The target is a DUF2087 domain-containing protein from Kocuria, and the sequence used here may be just one domain of it. Its binding site is mostly helical, with a few loops, and mixes hydrophobic side chains with charged and polar ones.

Target sequence: MIDTADGAWSPTEVFRELLAEGARDTPKGYERFLEFGRVARWPSKAADKDGLIRWIMDQCLAADERVEERELNDRIEKFSDDPALIRRHCVDTGYIMRAPGGTEYRR

The starting design is an 83-residue minibinder with three helices: SKKEIFLKMEEKFYLFFVEGFGEDNEYEKYAKNSKKLDKEFRKFLKELYNEFKSKGVPKKLIKYEINPFTNAFYVLEKKARSQ

Here is the predicted structure of the unmutated complex.
Amino acid sequence: MIDTADGAWSPTEVFRELLAEGARDTPKGYERFLEFGRVARWPSKAADKDGLIRWIMDQCLAADERVEERELNDRIEKFSDDPALIRRHCVDTGYIMRAPGGTEYRR
Amino acid sequence: SKKEIFLKMEEKFYLFFVEGFGEDNEYEKYAKNSKKLDKEFRKFLKELYNEFKSKGVPKKLIKYEINPFTNAFYVLEKKARSQ
Repeated sequence: MIDTADGAWSPTEVFRELLAEGARDTPKGYERFLEFGRVARWPSKAADKDGLIRWIMDQCLAADERVEERELNDRIEKFSDDPALIRRHCVDTGYIMRAPGGTEYRR
Repeated sequence: SKKEIFLKMEEKFYLFFVEGFGEDNEYEKYAKNSKKLDKEFRKFLKELYNEFKSKGVPKKLIKYEINPFTNAFYVLEKKARSQ
């Protein structure tokens, strides 16, 4: 472990902050459906599935971003083998918007 | 023990973090190389899983102890994208 310097950021401090933020960002109820950060099984209850899908989208698309479909798929693929399912659910339920040009997404 | 496994994993992730991002909070380095670093992270997870499995650690415990570090890596990705 590298020693912490006085009054300056160190790799140890950055690493610890990332761990703490990750713990705050991940709802405890969804980790049971994930294996190595990927969906291993979908919740059987529709509300739980909706919540997990929206949480995945929260990790992939920020409130101030406009993202092309290919890039959004690449981000979603870190969580699931079926990015189209996740995109379609979020568009259909109004959680994200597909731009009139047809390939760009935003919150 | 569960605590001992976590501490061993924490050390390995820390070393991966330092090697991947350097000494100076280089979110710019991650953003510049994000696809390459993501591939390396996935390879690292597979190697880490296999290492602890070969030591006889139950799969469920390995999964549980890896989750915080996967979450931290996703935070890093989000920060790099927002730079």

All structures and binding outcomes described here are computed, not measured. Each variant is made from the running best, initially the starting design, and compared with it.

The first variant, A72G, removes the methyl group of Ala72, which sits in the binder's third helix against the target's Leu18 and Leu19. True or false: this would cost the binder some of its binding. True, and the predicted loss is large, with no reliable bound pose remaining. The methyl probably fills a snug space beside the two leucines, and glycine may also loosen the helix.

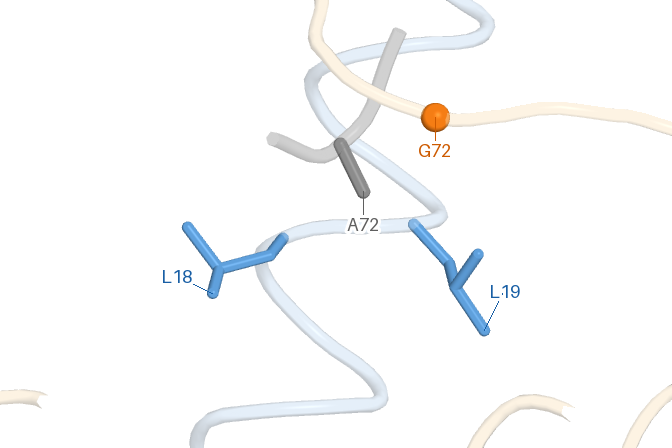
A72G overlaid on the earlier design's pose near Leu18 and Leu19, with the old side chain in gray, the new one in orange and target residues in blue. Here and below, any dashes link polar atoms that lie close in one sampled model; some don't hold up in repeat predictions, and the text doesn't count them.

In the binder's first helix, Phe13 rests on the target's Phe15. Is there any binding benefit from F13I? None: it is a severe predicted liability, and the complex cannot be modelled with confidence. Isoleucine is hydrophobic too, but its shorter, branched shape may be unable to replace the meeting of two aromatic rings.

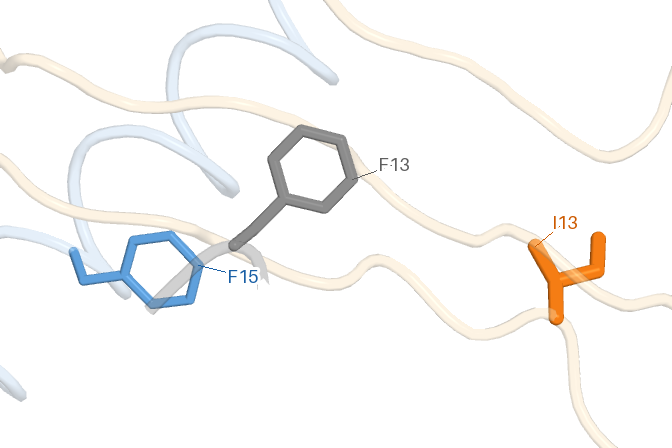
F13I overlaid on the earlier design's pose, beside the target's Phe15.

Y74R replaces a third-helix tyrosine that lies against the target's Gly37 and Phe79 and hydrogen-bonds to the backbone of its Gly37 and Lys78. True or false: this edit strengthens binding. True, predicted binding improves greatly. The pose shifts, and Arg74 packs against the target's Trp55, Gln59 and Phe79 while hydrogen-bonding to Gln59 and the backbone of Asp25. The binder's Glu23 also picks up the target's Met1, although its Asn71 loses a hydrogen bond to the target's Thr26. Arginine likely suits this spot because it can both lie along aromatic rings and donate hydrogen bonds from a long reach. This variant becomes the running best.

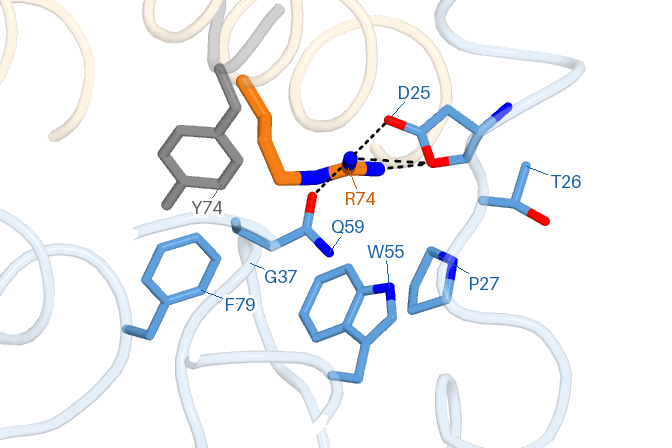
Y74R among target residues including Asp25, Gly37, Trp55, Gln59 and Phe79.

The next variant pairs F17N in the first helix with V75H in the third. The binder's Phe17 touches the target's Phe15 and Leu18, and its Val75 touches Leu18 and Glu21. Do these edits render the binder less effective? Yes, it is predicted to bind less well. In a shifted pose, His75 hydrogen-bonds to the target's Glu21 and Asp25 but leaves Leu18, while Asn17 finds no stable partner. The new polar bonds may not repay the lost hydrophobic cover, though the two edits' effects cannot be separated.

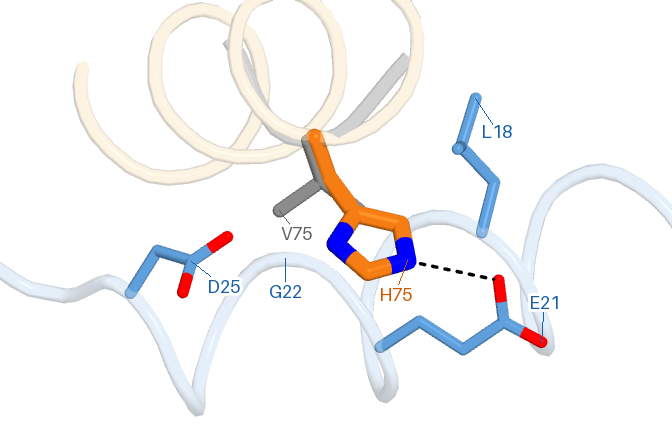
V75H with the target's Leu18, Glu21, Gly22 and Asp25.

Glu23, in the loop after the binder's first helix, touches the target's Met1 and hydrogen-bonds to its backbone. True or false: E23L would give up some binding. False; the binder is predicted to gain. Leu23 settles onto the target's Pro11, Val14 and Phe15, and the hydrogen bond from the binder's Asn71 to the target's Thr26 returns. Covering that nonpolar patch is plausibly worth more than a bond to a chain end, which is often mobile. E23L is carried forward.

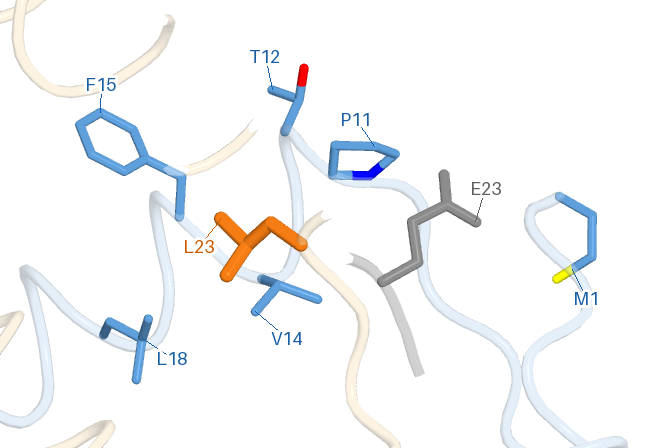
E23L with target residues including Met1, Pro11, Val14 and Phe15.

F17L comes together with T70I. At this stage the binder's Phe17 leans on the target's Phe15, and Thr70, in the third helix, leans on the target's loop residue Phe36. Does the pair bring any binding benefit? Yes, a predicted benefit. Leu17 keeps the Phe15 contact, and Ile70 covers both Phe36 and Gly37. The binder's Asn67 and Asn71 also engage the target's Glu31, while its Phe69 eases away from the target's Phe15 and Leu19. Isoleucine may fit the nonpolar loop better than threonine does, but neither edit can be credited alone. Both join the running best.

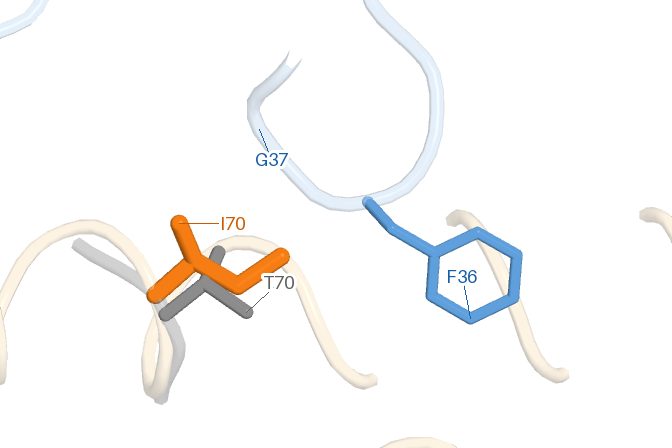
T70I beside the target's Phe36 and Gly37.

K79E reverses a charge near the end of the binder's third helix, where Lys79 lies along the target's Leu18 and forms a salt bridge with Glu21. True or false: the reversal strengthens binding. False; predicted binding gets much weaker. Glu79 sits close to the equally negative Glu21 and no longer packs on Leu18. The likely cause is that an attraction has become a repulsion.

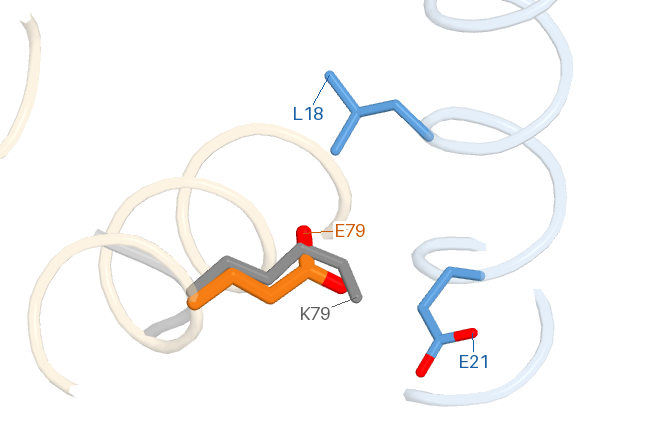
K79E near the target's Leu18 and Glu21.

In the running best, the binder's Arg74 packs against the target's Trp55 and Phe79 and now hydrogen-bonds to the backbone of Gly37. Does R74F make the binder less effective? Yes, far less, by prediction. Phe74 touches all three target residues, yet its ring can form no such hydrogen bond. Packing alone therefore seems insufficient. Since the original tyrosine could hydrogen-bond and also trailed arginine, reach or positive charge probably matters as well.

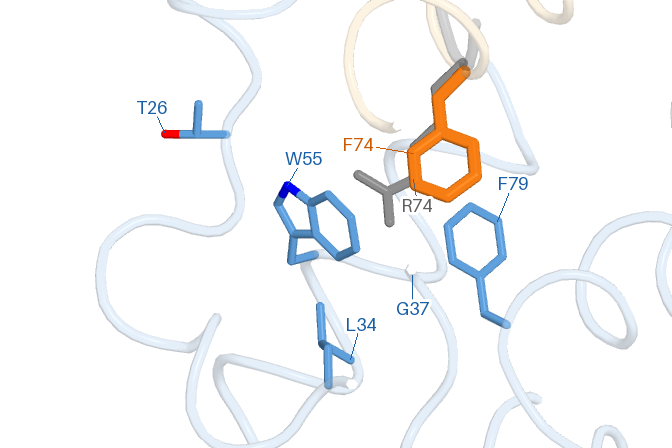
R74F among target residues including Gly37, Trp55 and Phe79.

The binder's Lys78, also in the third helix, forms a salt bridge with the target's Asp25 and both packs against and hydrogen-bonds to Gln59. True or false: K78E would cost some binding. True, a great deal of predicted binding is lost. Glu78 keeps no lasting contact with the target, presumably because it is shorter than lysine and is repelled by Asp25.

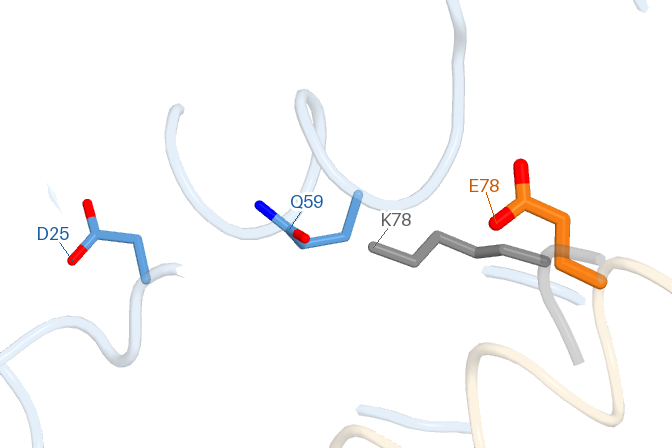
K78E with the target's Asp25 and Gln59.

Another variant combines L23E with R74D. The binder's Leu23 covers the target's Pro11 and Phe15, while Arg74 contacts Gly37, Trp55 and Phe79. Is anything gained from these two acidic residues? No, they are a major predicted liability, leaving no dependable pose. Earlier designs docked with Glu23, so suspicion falls more on Asp74, which is short and cannot donate arginine's hydrogen bonds. That remains an inference, since R74D is not tested alone.

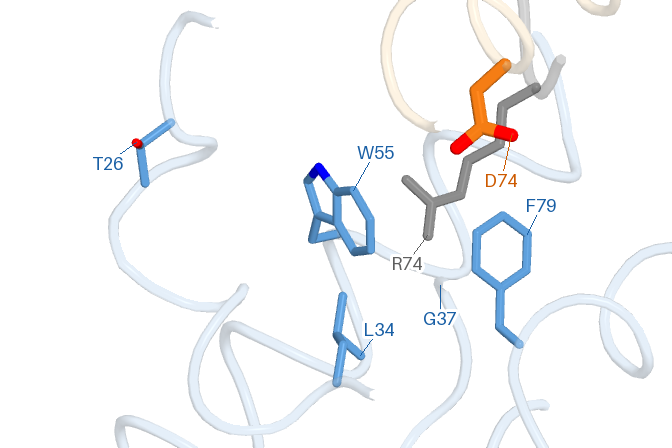
R74D with target residues including Gly37, Trp55 and Phe79.

D24E lengthens a binder loop residue that only grazes the target's Val14. True or false: the extra methylene strengthens binding. False; the modelled binding gets weaker. Glu24 reaches the target's Met1, but the neighboring Leu23 loses the target's Pro11, and the binder's Glu10 loses its salt bridge with the target's Arg16. The edit may nudge the loop out of position, though these contacts offer no firm explanation.

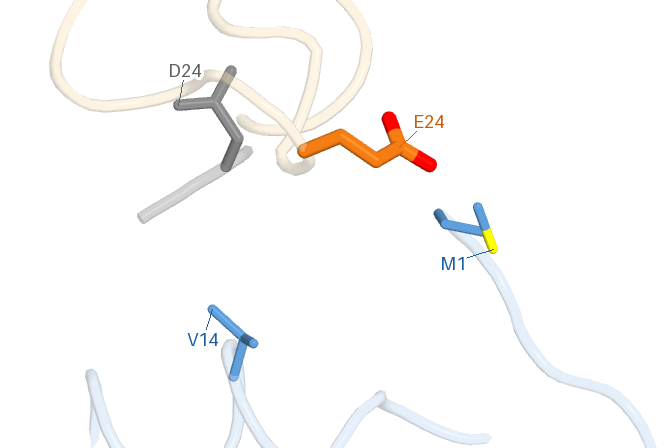
D24E near the target's Met1 and Val14.

L45E and A72E arrive together. Leu45, in the binder's second helix, has no regular contact with the target, whereas Ala72 nestles against the target's Leu18 and Leu19. Is the binder less effective with these edits? Yes, it is predicted to be much less effective, and no convincing pose emerges. Glu72 would push a larger, charged group against two leucines, and Glu45 could disturb the binder's own core. Either or both could be responsible.

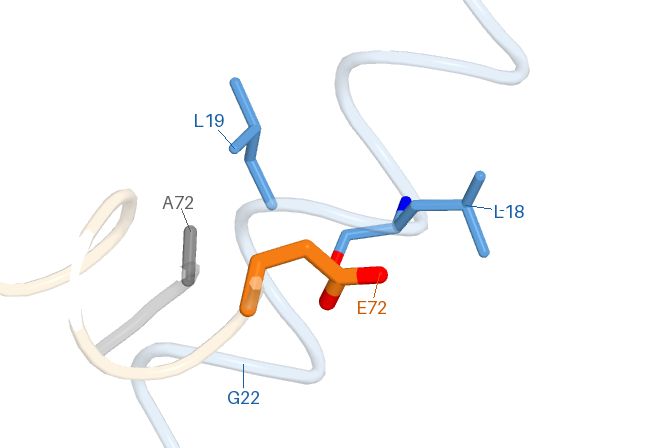
A72E with the target's Leu18, Leu19 and Gly22.

The following variant makes F13L and K79N. The binder's Phe13 meets the target's Phe15, and its Lys79 meets Leu18 and Glu21. True or false: this combination would sacrifice some binding. True, and the expected loss is large. Neither new side chain holds a steady contact with the target, and the binder's Glu10 also lets go of the target's Phe15 and Arg16. The blame cannot be divided, but the result fits the earlier single edits, which suggest a need for a ring at position 13 and a long, positive side chain at 79.

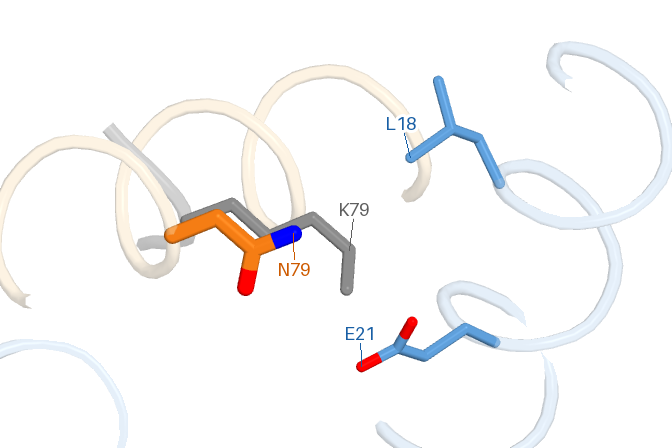
K79N near the target's Leu18 and Glu21.

Tyr14, in the binder's first helix, lies over the target's Pro11 and Phe15. Does Y14T offer any binding benefit? None; it is a predicted drawback. Thr14 only brushes those two residues, and the binder's Leu23 slips off Phe15 as well. Threonine is probably too small to cover the surface that the tyrosine ring spans.

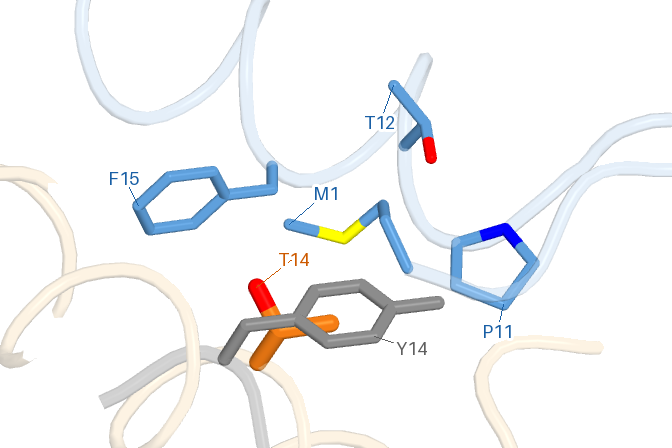
Y14T with target residues including Pro11 and Phe15.

L23S is paired with F69Y. The binder's Leu23 rests on the target's Pro11 and Phe15, while Phe69, in the third helix, hardly reaches the target's Leu19. True or false: these edits strengthen binding. False; predicted binding falls sharply. Tyr69 does pack against Phe15 and Leu19, but Ser23 makes no persistent contact, and the binder's Arg74 leaves the target's Trp55. Uncovering the nonpolar patch is a plausible cause, consistent with leucine's advantage over glutamate at position 23, although the tyrosine may contribute.

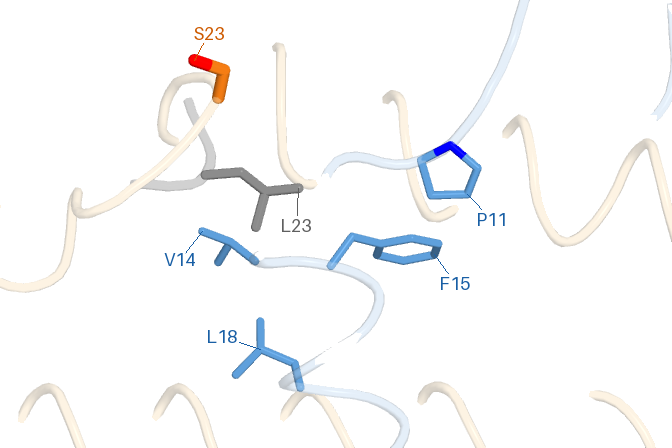
L23S with the target's Pro11, Val14, Phe15 and Leu18.

F69Y also appears alongside K78I. Again the binder's Phe69 just skims the target's Leu19, and its Lys78 engages Asp25 and Gln59. Do these edits leave the binder less effective? Yes, the predicted decline is large. Tyr69 packs against Leu19, but Ile78 scarcely touches Gln59 and cannot form the salt bridge or hydrogen bond. The binder's Arg74 again loses the target's Trp55. Losing the lysine probably hurts, as it does in K78E, but F69Y is never tested alone and may share the blame.

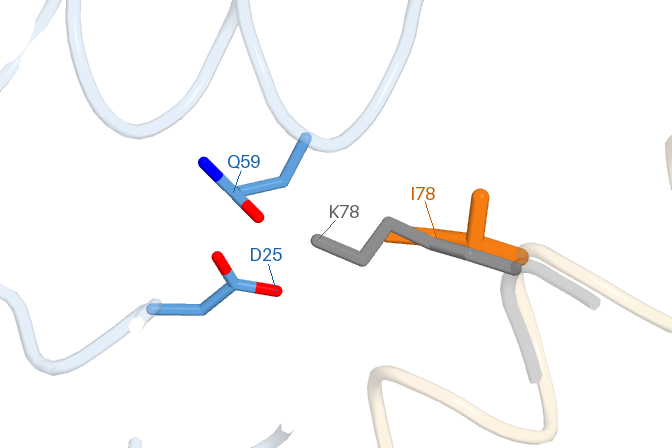
K78I beside the target's Asp25 and Gln59.

The overall best design carries F17L, E23L, T70I and Y74R. It is predicted to bind far better than the starting design, and its interface is modelled with confidence.

Final sequence: SKKEIFLKMEEKFYLFLVEGFGLDNEYEKYAKNSKKLDKEFRKFLKELYNEFKSKGVPKKLIKYEINPFINAFRVLEKKARSQ

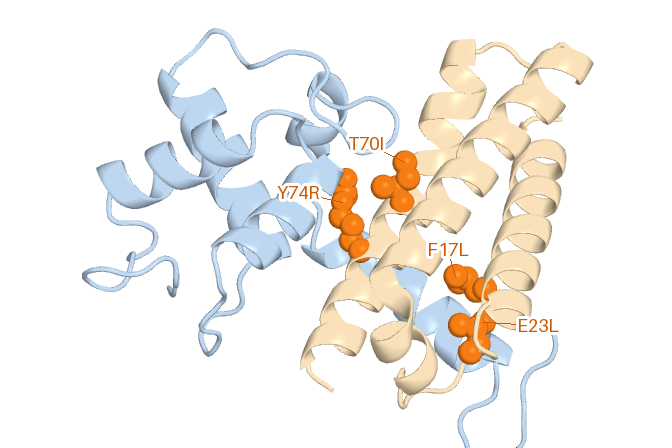
The final complex, with the target in pale blue, the binder in pale orange and side chains that differ from the start as orange spheres.

For this target, the predictions favor hydrophobic cover over Pro11, Phe15, Leu18 and Leu19. On the binder, that means aromatic rings at positions 13 and 14, leucine at loop position 23 and a small alanine at 72. Leu17 and Ile70, the latter against the target's Phe36 and Gly37, are supported as a pair, and Val75 remains on the target's Leu18.

The predictions also favor long, positive side chains on the binder's third helix: Arg74 to pack against the target's Trp55 and Phe79 while hydrogen-bonding to its backbone, Lys78 for Asp25 and Gln59, and Lys79 for Glu21. They argue against acidic residues at 78 and 79, phenylalanine at 74, glycine at 72, smaller side chains at 13 and 14, and lengthening Asp24 to glutamate. On the less certain evidence of paired edits, they also discourage acids at 72 and 74 and polar replacements at 17 and 75.